The target is an ester cyclase from Actinomycetes.

Target sequence: MTETRQNDIHQPLTRVQAAVNAGDLEAVLSLIDEVCAPDLVLHTPVPSSETGPALMKAVWITLMGAFPDLRVDTREVITEGDKTVYRNVVTGTHHGTYMGVPPTGRTVSYDEIFIVRVVDGKIAEVRGVVDTAAQMRQLGLIPAPHTPAGSTAPAAPARAAGSREAKE

Starting binder: SVRELLQEFVDELEKYKDDPEKLKEIEDKYEEKLKEKIGSFNAQALVSFFAYRIKKKVGNTSHLRKVVDLYN

Here is the predicted structure of the unmutated complex.
Amino acid sequence: MTETRQNDIHQPLTRVQAAVNAGDLEAVLSLIDEVCAPDLVLHTPVPSSETGPALMKAVWITLMGAFPDLRVDTREVITEGDKTVYRNVVTGTHHGTYMGVPPTGRTVSYDEIFIVRVVDGKIAEVRGVVDTAAQMRQLGLIPAPHTPAGSTAPAAPARAAGSREAKE
Amino acid sequence: SVRELLQEFVDELEKYKDDPEKLKEIEDKYEEKLKEKIGSFNAQALVSFFAYRIKKKVGNTSHLRKVVDLYN
């Protein structure tokens, strides 16, 4: 059966992510105006005075500028009521300045989960978490997880919780 | 205007796309000019987006010019 998957009924963020994966910033910016409520509440650690759709634009410009080959791969979509949860794996190569950090040339691959509330077909609120510890470790900005001190145990696993191998 | 600055920036990037030292000067110049209008964070992000794509996608600036048209 060639049924449309149920997760497609809440596609506004999926459309933005497809434009991101195409490297098409013009489409990203236009789609944000189309699919976001004017009073969008976006919860992000990005340091910007913008609010609403302008803030979402700033986030994507930042990511696409810092990671020109950025890909957002949606692994799970769960819908309950007016909320859709996206679990994504984000990959890219650090070729532009990111949050004040000059390009390192390193690759990243990290998880994120966002809860998106949709009202009348438009994104009204986005809240979630990004595995920034994995991202920063992969960029070489923080150390790998610590092995317990004074132990005679075998070498501890090098990965922090939530870390992913880079996709090539 | 931001649009006018971005137009100039794309034109300069395209003109000097094969001169890495000149490109660096152009990036720094326009980041400073844009910073005054849209702040340091957004200026840096836009400059990075545009400059990388010119350096790697020689001959296809039409996409960047469409992005410019979205600004005032």
């Amino acid at each position: 059966m060639t049924e449309t998957r149920q997760n497609d009924i809440h596609q506004p963020l999926t459309r933005v992510q497809a434009a991101v994966n195409a490297g098409d910033l013009e489409a990203v910016l236009s789609l944000i105006d189309e699919v976001c409520a004017p009073d969008l509440v976006l919860h992000t650690p990005v340091p910007s005075s913008e609010t609403g759709p302008a803030l979402m634009k700033a986030v994507w410009i930042t990511l696409m500028g810092a990671f020109p080959d950025l890909r957002v791969d949606t692994r799970e979509v769960i819908t309950e009521g007016d909320k859709t949860v996206y679990r994504n794996v984000v990959t890219g190569t650090h070729h532009g300045t990111y949050m004040g950090v000059p390009p390192t040339g390193r690759t990243v691959s990290y998880d994120e989960i966002f809860i998106v509330r949709v009202v009348d077909g438009k994104i009204a609120e986005v809240r979630g978490v990004v595995d920034t510890a994995a991202q920063m470790r992969q960029l070489g900005l923080i150390p790998a997880p610590h092995t317990p001190a004074g132990s005679t145990a075998p070498a501890a696993p090098a990965r922090a919780a939530g870390s992913r191998e880079a996709k090539e | 205007s931001v649009r006018e600055l971005l137009q100039e920036f794309v034109d300069e990037l395209e003109k000097y796309k094969d001169d890495p030292e000149k490109l660096k000067e152009i990036e720094d110049k326009y980041e400073e000019k844009l910073k005054e209008k849209i702040g340091s964070f957004n200026a840096q992000a836009l400059v990075s987006f545009f400059a990388y794509r010119i350096k790697k996608k020689v001959g296809n600036t039409s996409h960047l010019r469409k992005v410019v048209d979205l600004y005032n």

All structures and binding changes described here are computational predictions, not experimental observations.

## Mutant 1: N42D

Asn42, in the binder's third helix, only grazes the target's Glu50 and Ala58. With aspartate there, the design ranks about the same. Asp42 hydrogen-bonds to the target's Ser48 but brings its negative charge near Glu50. Elsewhere, binder Gln44 gains a hydrogen bond to the target's Gly100 backbone, while binder His63 loses one to the Leu25 backbone. Gains and costs may cancel, and the starting design remains the current lead.

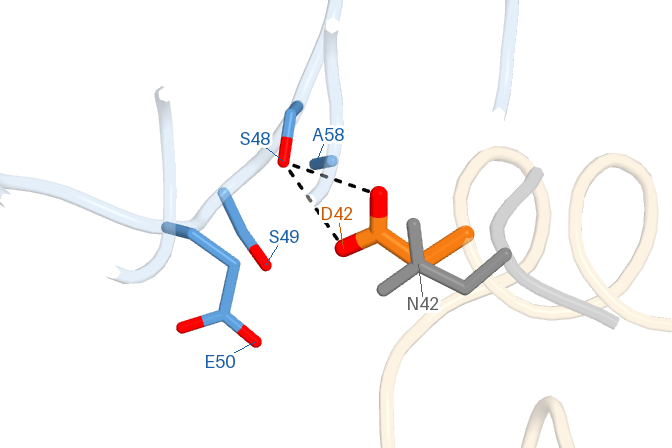
N42D with the target's Ser48, Ser49, Glu50 and Ala58; close-ups show the old side chain gray, the new one orange and target residues blue. Here and below, any dashes link polar atoms that lie close in one sampled model; the discussion ignores those that don't recur across predictions.

## Mutant 2: L46D

Binder Leu46, also in helix 3, rests against the target's Ile61. Aspartate is predicted to weaken binding sharply, and no reliable complex emerges. Burying a charge against a hydrophobic side chain is probably too costly.

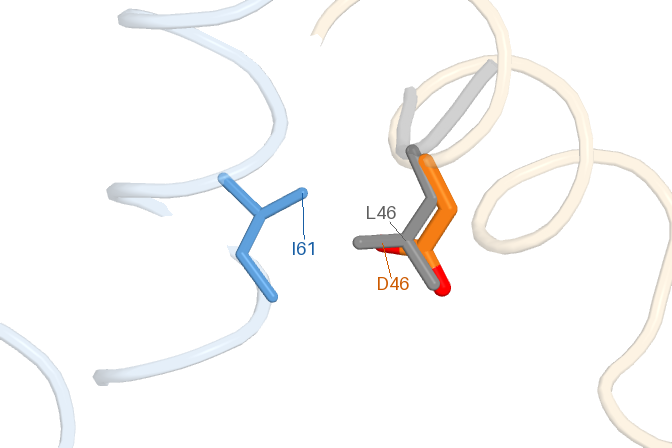
L46D laid onto the earlier design's pose, beside target Ile61.

## Mutant 3: F41A

The binder's Phe41 lies against the target's Val46, Pro47, Thr62 and Met99. Cutting it back to alanine makes the design rank better, although Ala41 holds no steady contact with the target. The contacts do not explain the gain; perhaps the ring keeps the rest of the helix from settling. This mutant becomes the current lead.

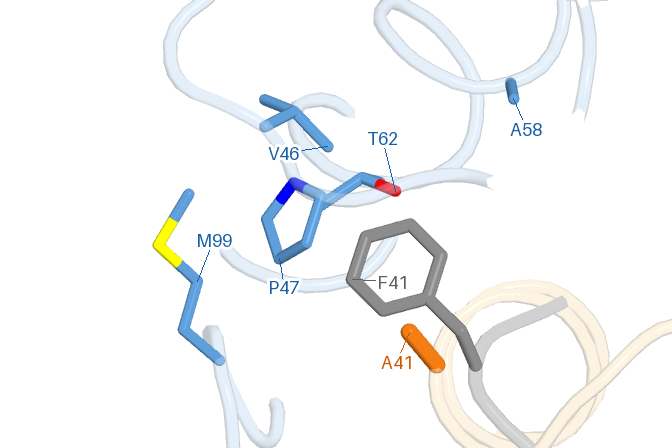
F41A with target Val46, Pro47, Ala58, Thr62 and Met99.

## Mutant 4: V67Y

Val67, in the binder's fourth helix, touches the target's Leu25 and Glu26. The tyrosine mutant ranks far worse and cannot be placed on the target with confidence. A large ring likely overfills a space that accommodates compact valine.

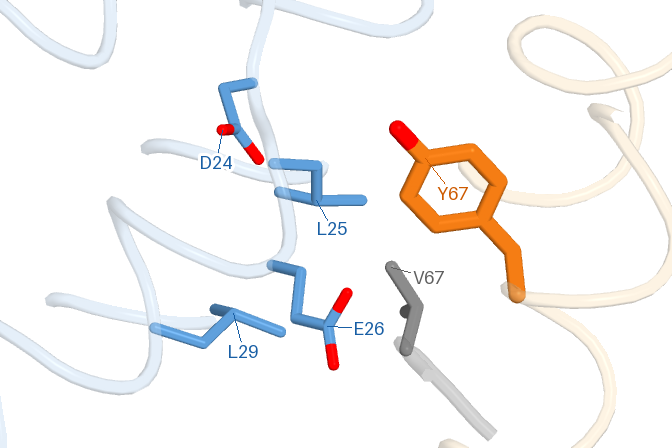
V67Y with target Asp24, Leu25, Glu26 and Leu29.

## Mutant 5: Y52P

Binder Tyr52 reaches from helix 3 to the target's Pro68 and His95. Proline brings a large predicted loss of binding, leaving the docking uncertain. It removes the aromatic ring and a backbone hydrogen-bond donor within the helix, and either loss could be responsible.

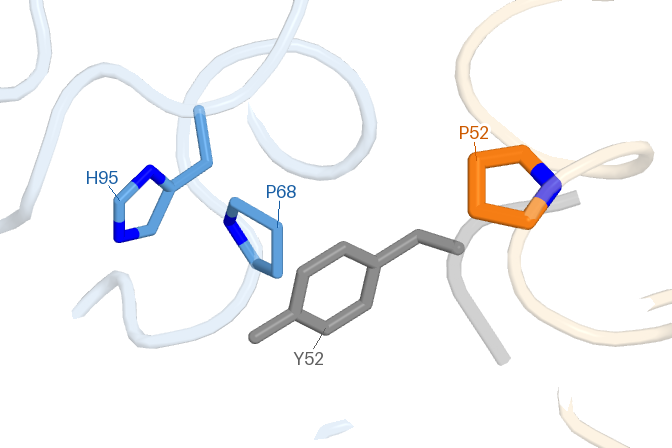
Y52P with target Pro68 and His95.

## Mutant 6: A45L

In the current lead, binder Ala45 sits against the target's Ile61. With leucine the design ranks much worse and has no dependable binding geometry. The helix probably passes too close to the target here to admit a longer side chain.

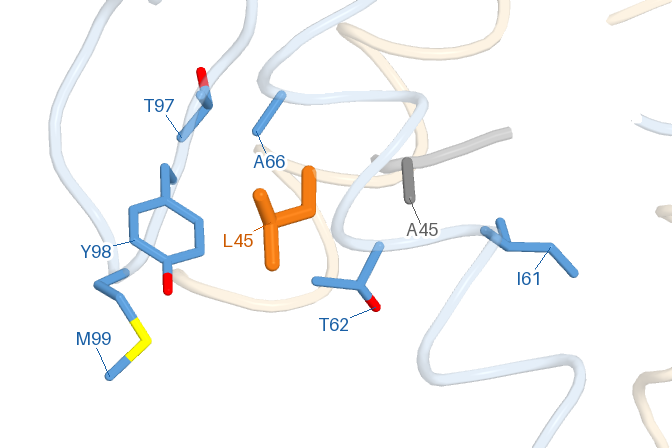
A45L with target Ile61, Thr62, Ala66, Thr97, Tyr98 and Met99.

## Mutant 7: K66L

Lys66, on binder helix 4, lies along the target's Glu26. Leucine is predicted to weaken binding greatly, and the binder's placement becomes unreliable. Lysine offers both a flexible chain to pack and a positive charge near the acid, so losing that complementarity is a plausible cause.

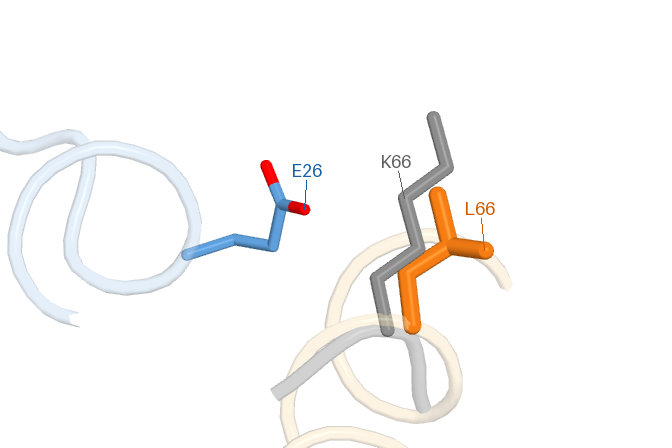
K66L laid onto the earlier design's pose, beside target Glu26.

## Mutant 8: A45V

This replacement puts valine at binder Ala45, whose methyl group meets the target's Ile61. The mutant ranks far worse, with no convincing complex. Valine branches next to the backbone and favors helices less than alanine does, but taken with the leucine result, lack of room is the simpler reading.

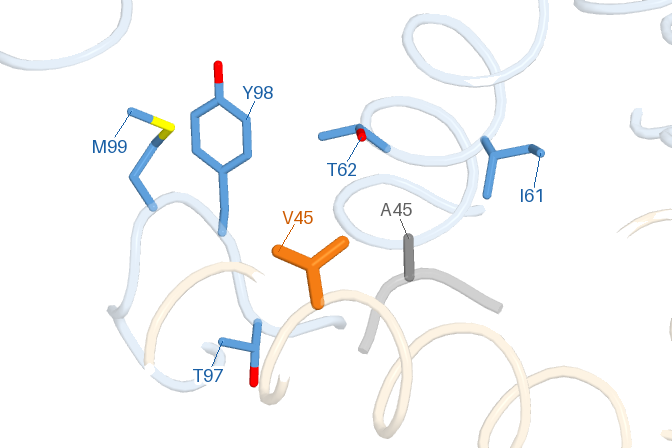
A45V with target Ile61, Thr62, Thr97, Tyr98 and Met99.

## Mutant 9: F49L

Phe49, on binder helix 3, covers the target's Leu25 and Met64 in the current lead. Predicted binding weakens drastically with leucine, and no trustworthy arrangement is found. Hydrophobicity alone seems insufficient: this patch may need the reach and flat face of a ring.

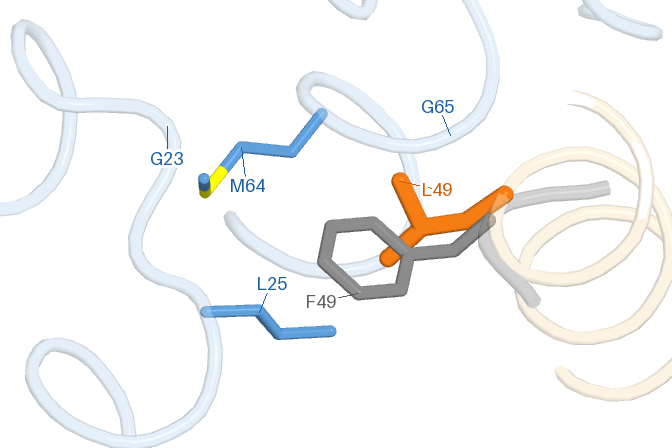
F49L with target Gly23, Leu25, Met64 and Gly65.

## Mutant 10: H63I

The binder's His63, in helix 4, leans on the target's Asp24 and Glu26. Isoleucine ranks far worse and leaves the binding mode unresolved. A branched hydrocarbon cannot hydrogen-bond as histidine can, which probably makes it a poor neighbor for these acidic residues.

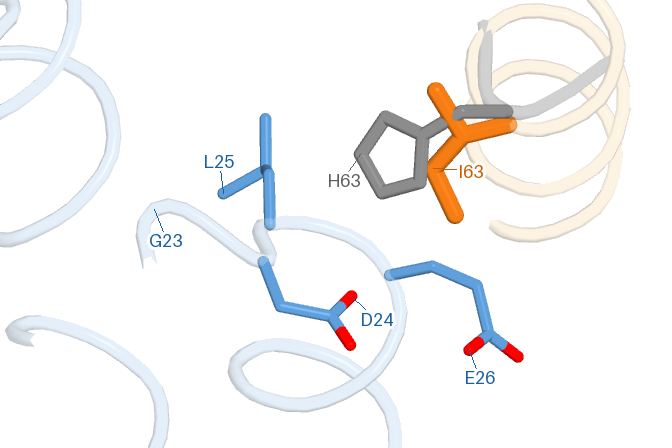
H63I laid onto the earlier design's pose, with target Gly23, Asp24, Leu25 and Glu26.

## Mutant 11: L46Y

Tyrosine replaces binder Leu46, which contacts the target's Ile61. The design ranks much worse, without a credible docked structure. Tyrosine offers plenty of nonpolar surface, so the likely problem is fitting a long, rigid, hydroxyl-tipped side chain into leucine's space.

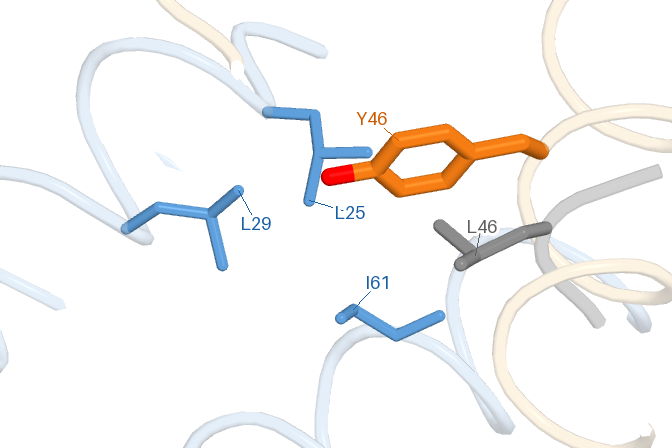
L46Y with target Leu25, Leu29 and Ile61.

## Mutant 12: L46S

Here serine takes the place of binder Leu46 against the target's Ile61. Binding is predicted to weaken severely, and the complex is again uncertain. Serine probably leaves the hydrophobic contact unfilled. Together, the charged, bulky and small replacements suggest that both leucine's size and its nonpolar character matter.

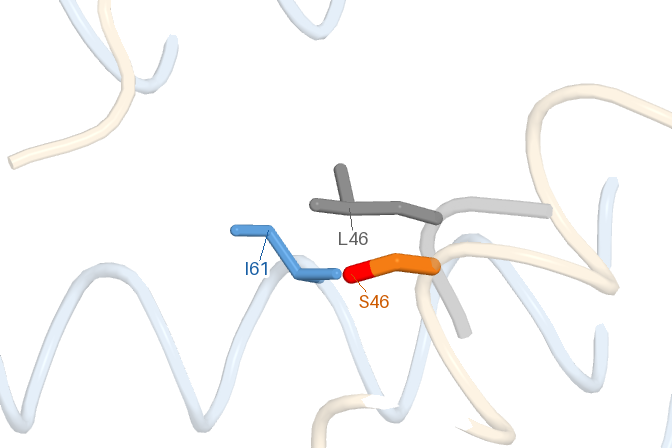
L46S beside target Ile61.

## Mutant 13: N42E

Binder Asn42, with its marginal contacts to the target's Glu50 and Ala58, becomes glutamate. The mutant ranks better and takes over as the current lead, retaining F41A.

Glu42 packs against the target's Lys57, and the binder shifts. The backbones of binder Ser40 and Ala41 now hydrogen-bond to the target's Glu50, and binder Ala45 gains contact with Ala58. In exchange, binder Gln44, Ser48 and Tyr52 let go of the target's Thr97, Gly65 and Pro68, respectively. Aspartate carries the same charge but gave no gain in the starting design, so glutamate's extra reach toward the lysine may be what counts. That comparison is imperfect, because the aspartate mutant still had Phe41.

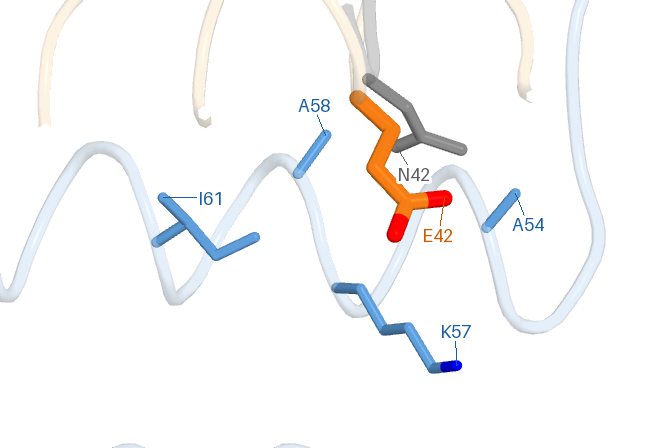
N42E with the old binder laid onto the new pose, showing target Ala54, Lys57, Ala58 and Ile61.

## Mutant 14: Q44E

After the shift, binder Gln44 has no persistent contact with the target. Glutamate leaves the ranking essentially unchanged and finds no steady partner either, which probably explains why the added charge matters so little. The current lead keeps glutamine.

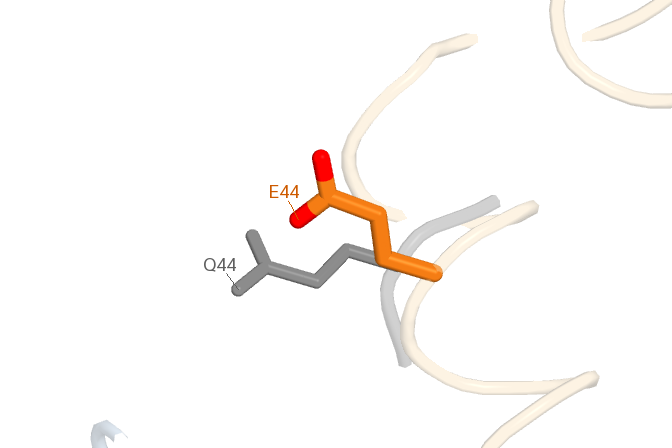
Q44E, with no target residue close enough to be drawn.

## Mutant 15: Y71F

Tyr71, in the loop at the binder's C-terminus, only brushes the target's Leu29, Lys57 and Ile61. Phenylalanine ranks far worse, giving no reliable placement. Such light contacts do not explain so large a loss from removing one hydroxyl, though that group might help stabilize the binder itself.

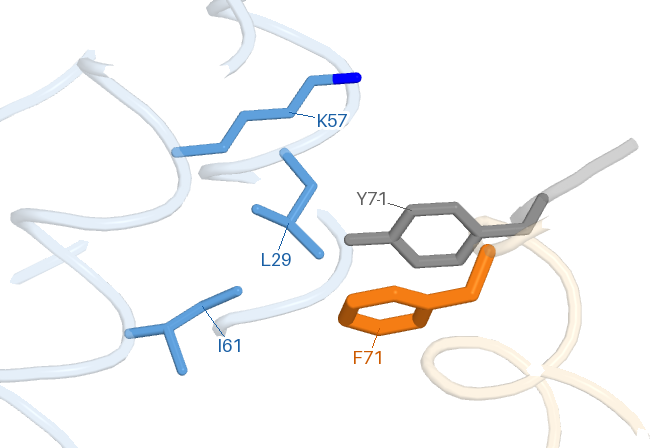
Y71F with target Leu29, Lys57 and Ile61.

## Mutant 16: H63Y

In the current lead, binder His63 hydrogen-bonds to the target's Glu26. Tyrosine is predicted to weaken binding by a wide margin. Yet Tyr63 packs against the target's Asp24 and Leu25 and hydrogen-bonds to the backbones of Leu25 and Glu26, so the loss is not obvious from the contacts. Since isoleucine also fares badly, histidine's compact polar ring may be particularly suited to this acidic spot.

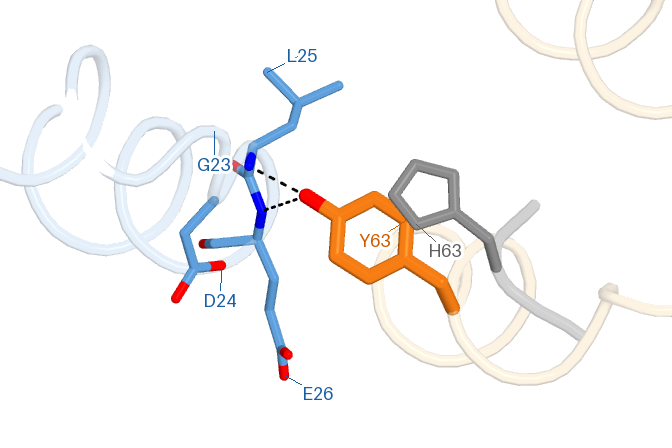
H63Y with target Gly23, Asp24, Leu25 and Glu26.

## Mutant 17: F49Y

Binder Phe49 now lies over the target's Leu25, Ile61 and Gly65. With tyrosine, the design ranks better and becomes the current lead. Tyr49 touches the same residues, so no new contact accounts for the improvement. It does preserve the aromatic ring that leucine lacked, which fits the idea that this patch favors a broad, flat side chain.

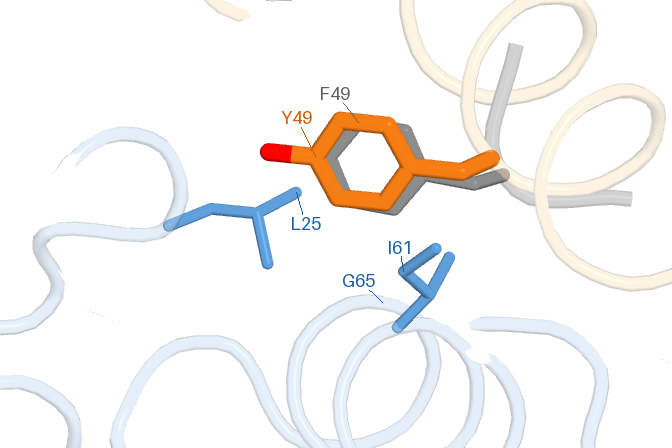
F49Y with target Leu25, Ile61 and Gly65.

## What the target wants

The best design is F41A+N42E+F49Y, which ranks far better than the start and has a confidently predicted interface.

Final binder: SVRELLQEFVDELEKYKDDPEKLKEIEDKYEEKLKEKIGSAEAQALVSYFAYRIKKKVGNTSHLRKVVDLYN

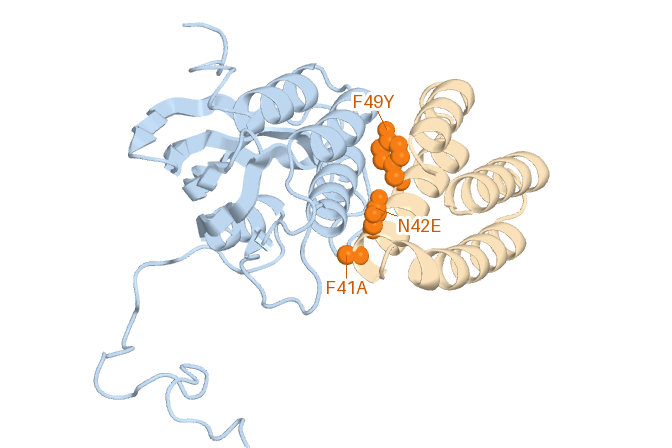
The whole final complex, with the target pale blue, the binder pale orange and side chains that differ from the start as orange spheres.

The predictions favor a hydrophobic center on binder helix 3, fitted closely around the target's Ile61. It needs a small alanine at position 45, leucine at 46 and an aromatic ring at 49, preferably tyrosine, which also covers the target's Leu25 and Gly65.

At the start of that helix, alanine is preferred to phenylalanine at 41, and glutamate at 42 lies against the target's Ala54 and Lys57, with the backbone of binder residues 40 and 41 hydrogen-bonding to Glu50. Farther along, binder Tyr52 hydrogen-bonds to the target's His95 backbone and packs against Gly96 and Pro103. Position 44 accepts glutamine or glutamate.

On helix 4, the predictions favor binder His63 and Lys66 near the target's acidic Glu26, and a compact valine at 67. Binder Leu70, never varied, contacts the target's Glu26 and Leu29. Binder Tyr71 is worth keeping despite its light contact.

The changes predicted to weaken binding, and so best avoided, are added bulk at 45 or 67, a charged, small or oversized residue at 46, loss of the ring at 49, proline at 52, isoleucine or tyrosine at 63, leucine at 66 and removal of the hydroxyl at 71.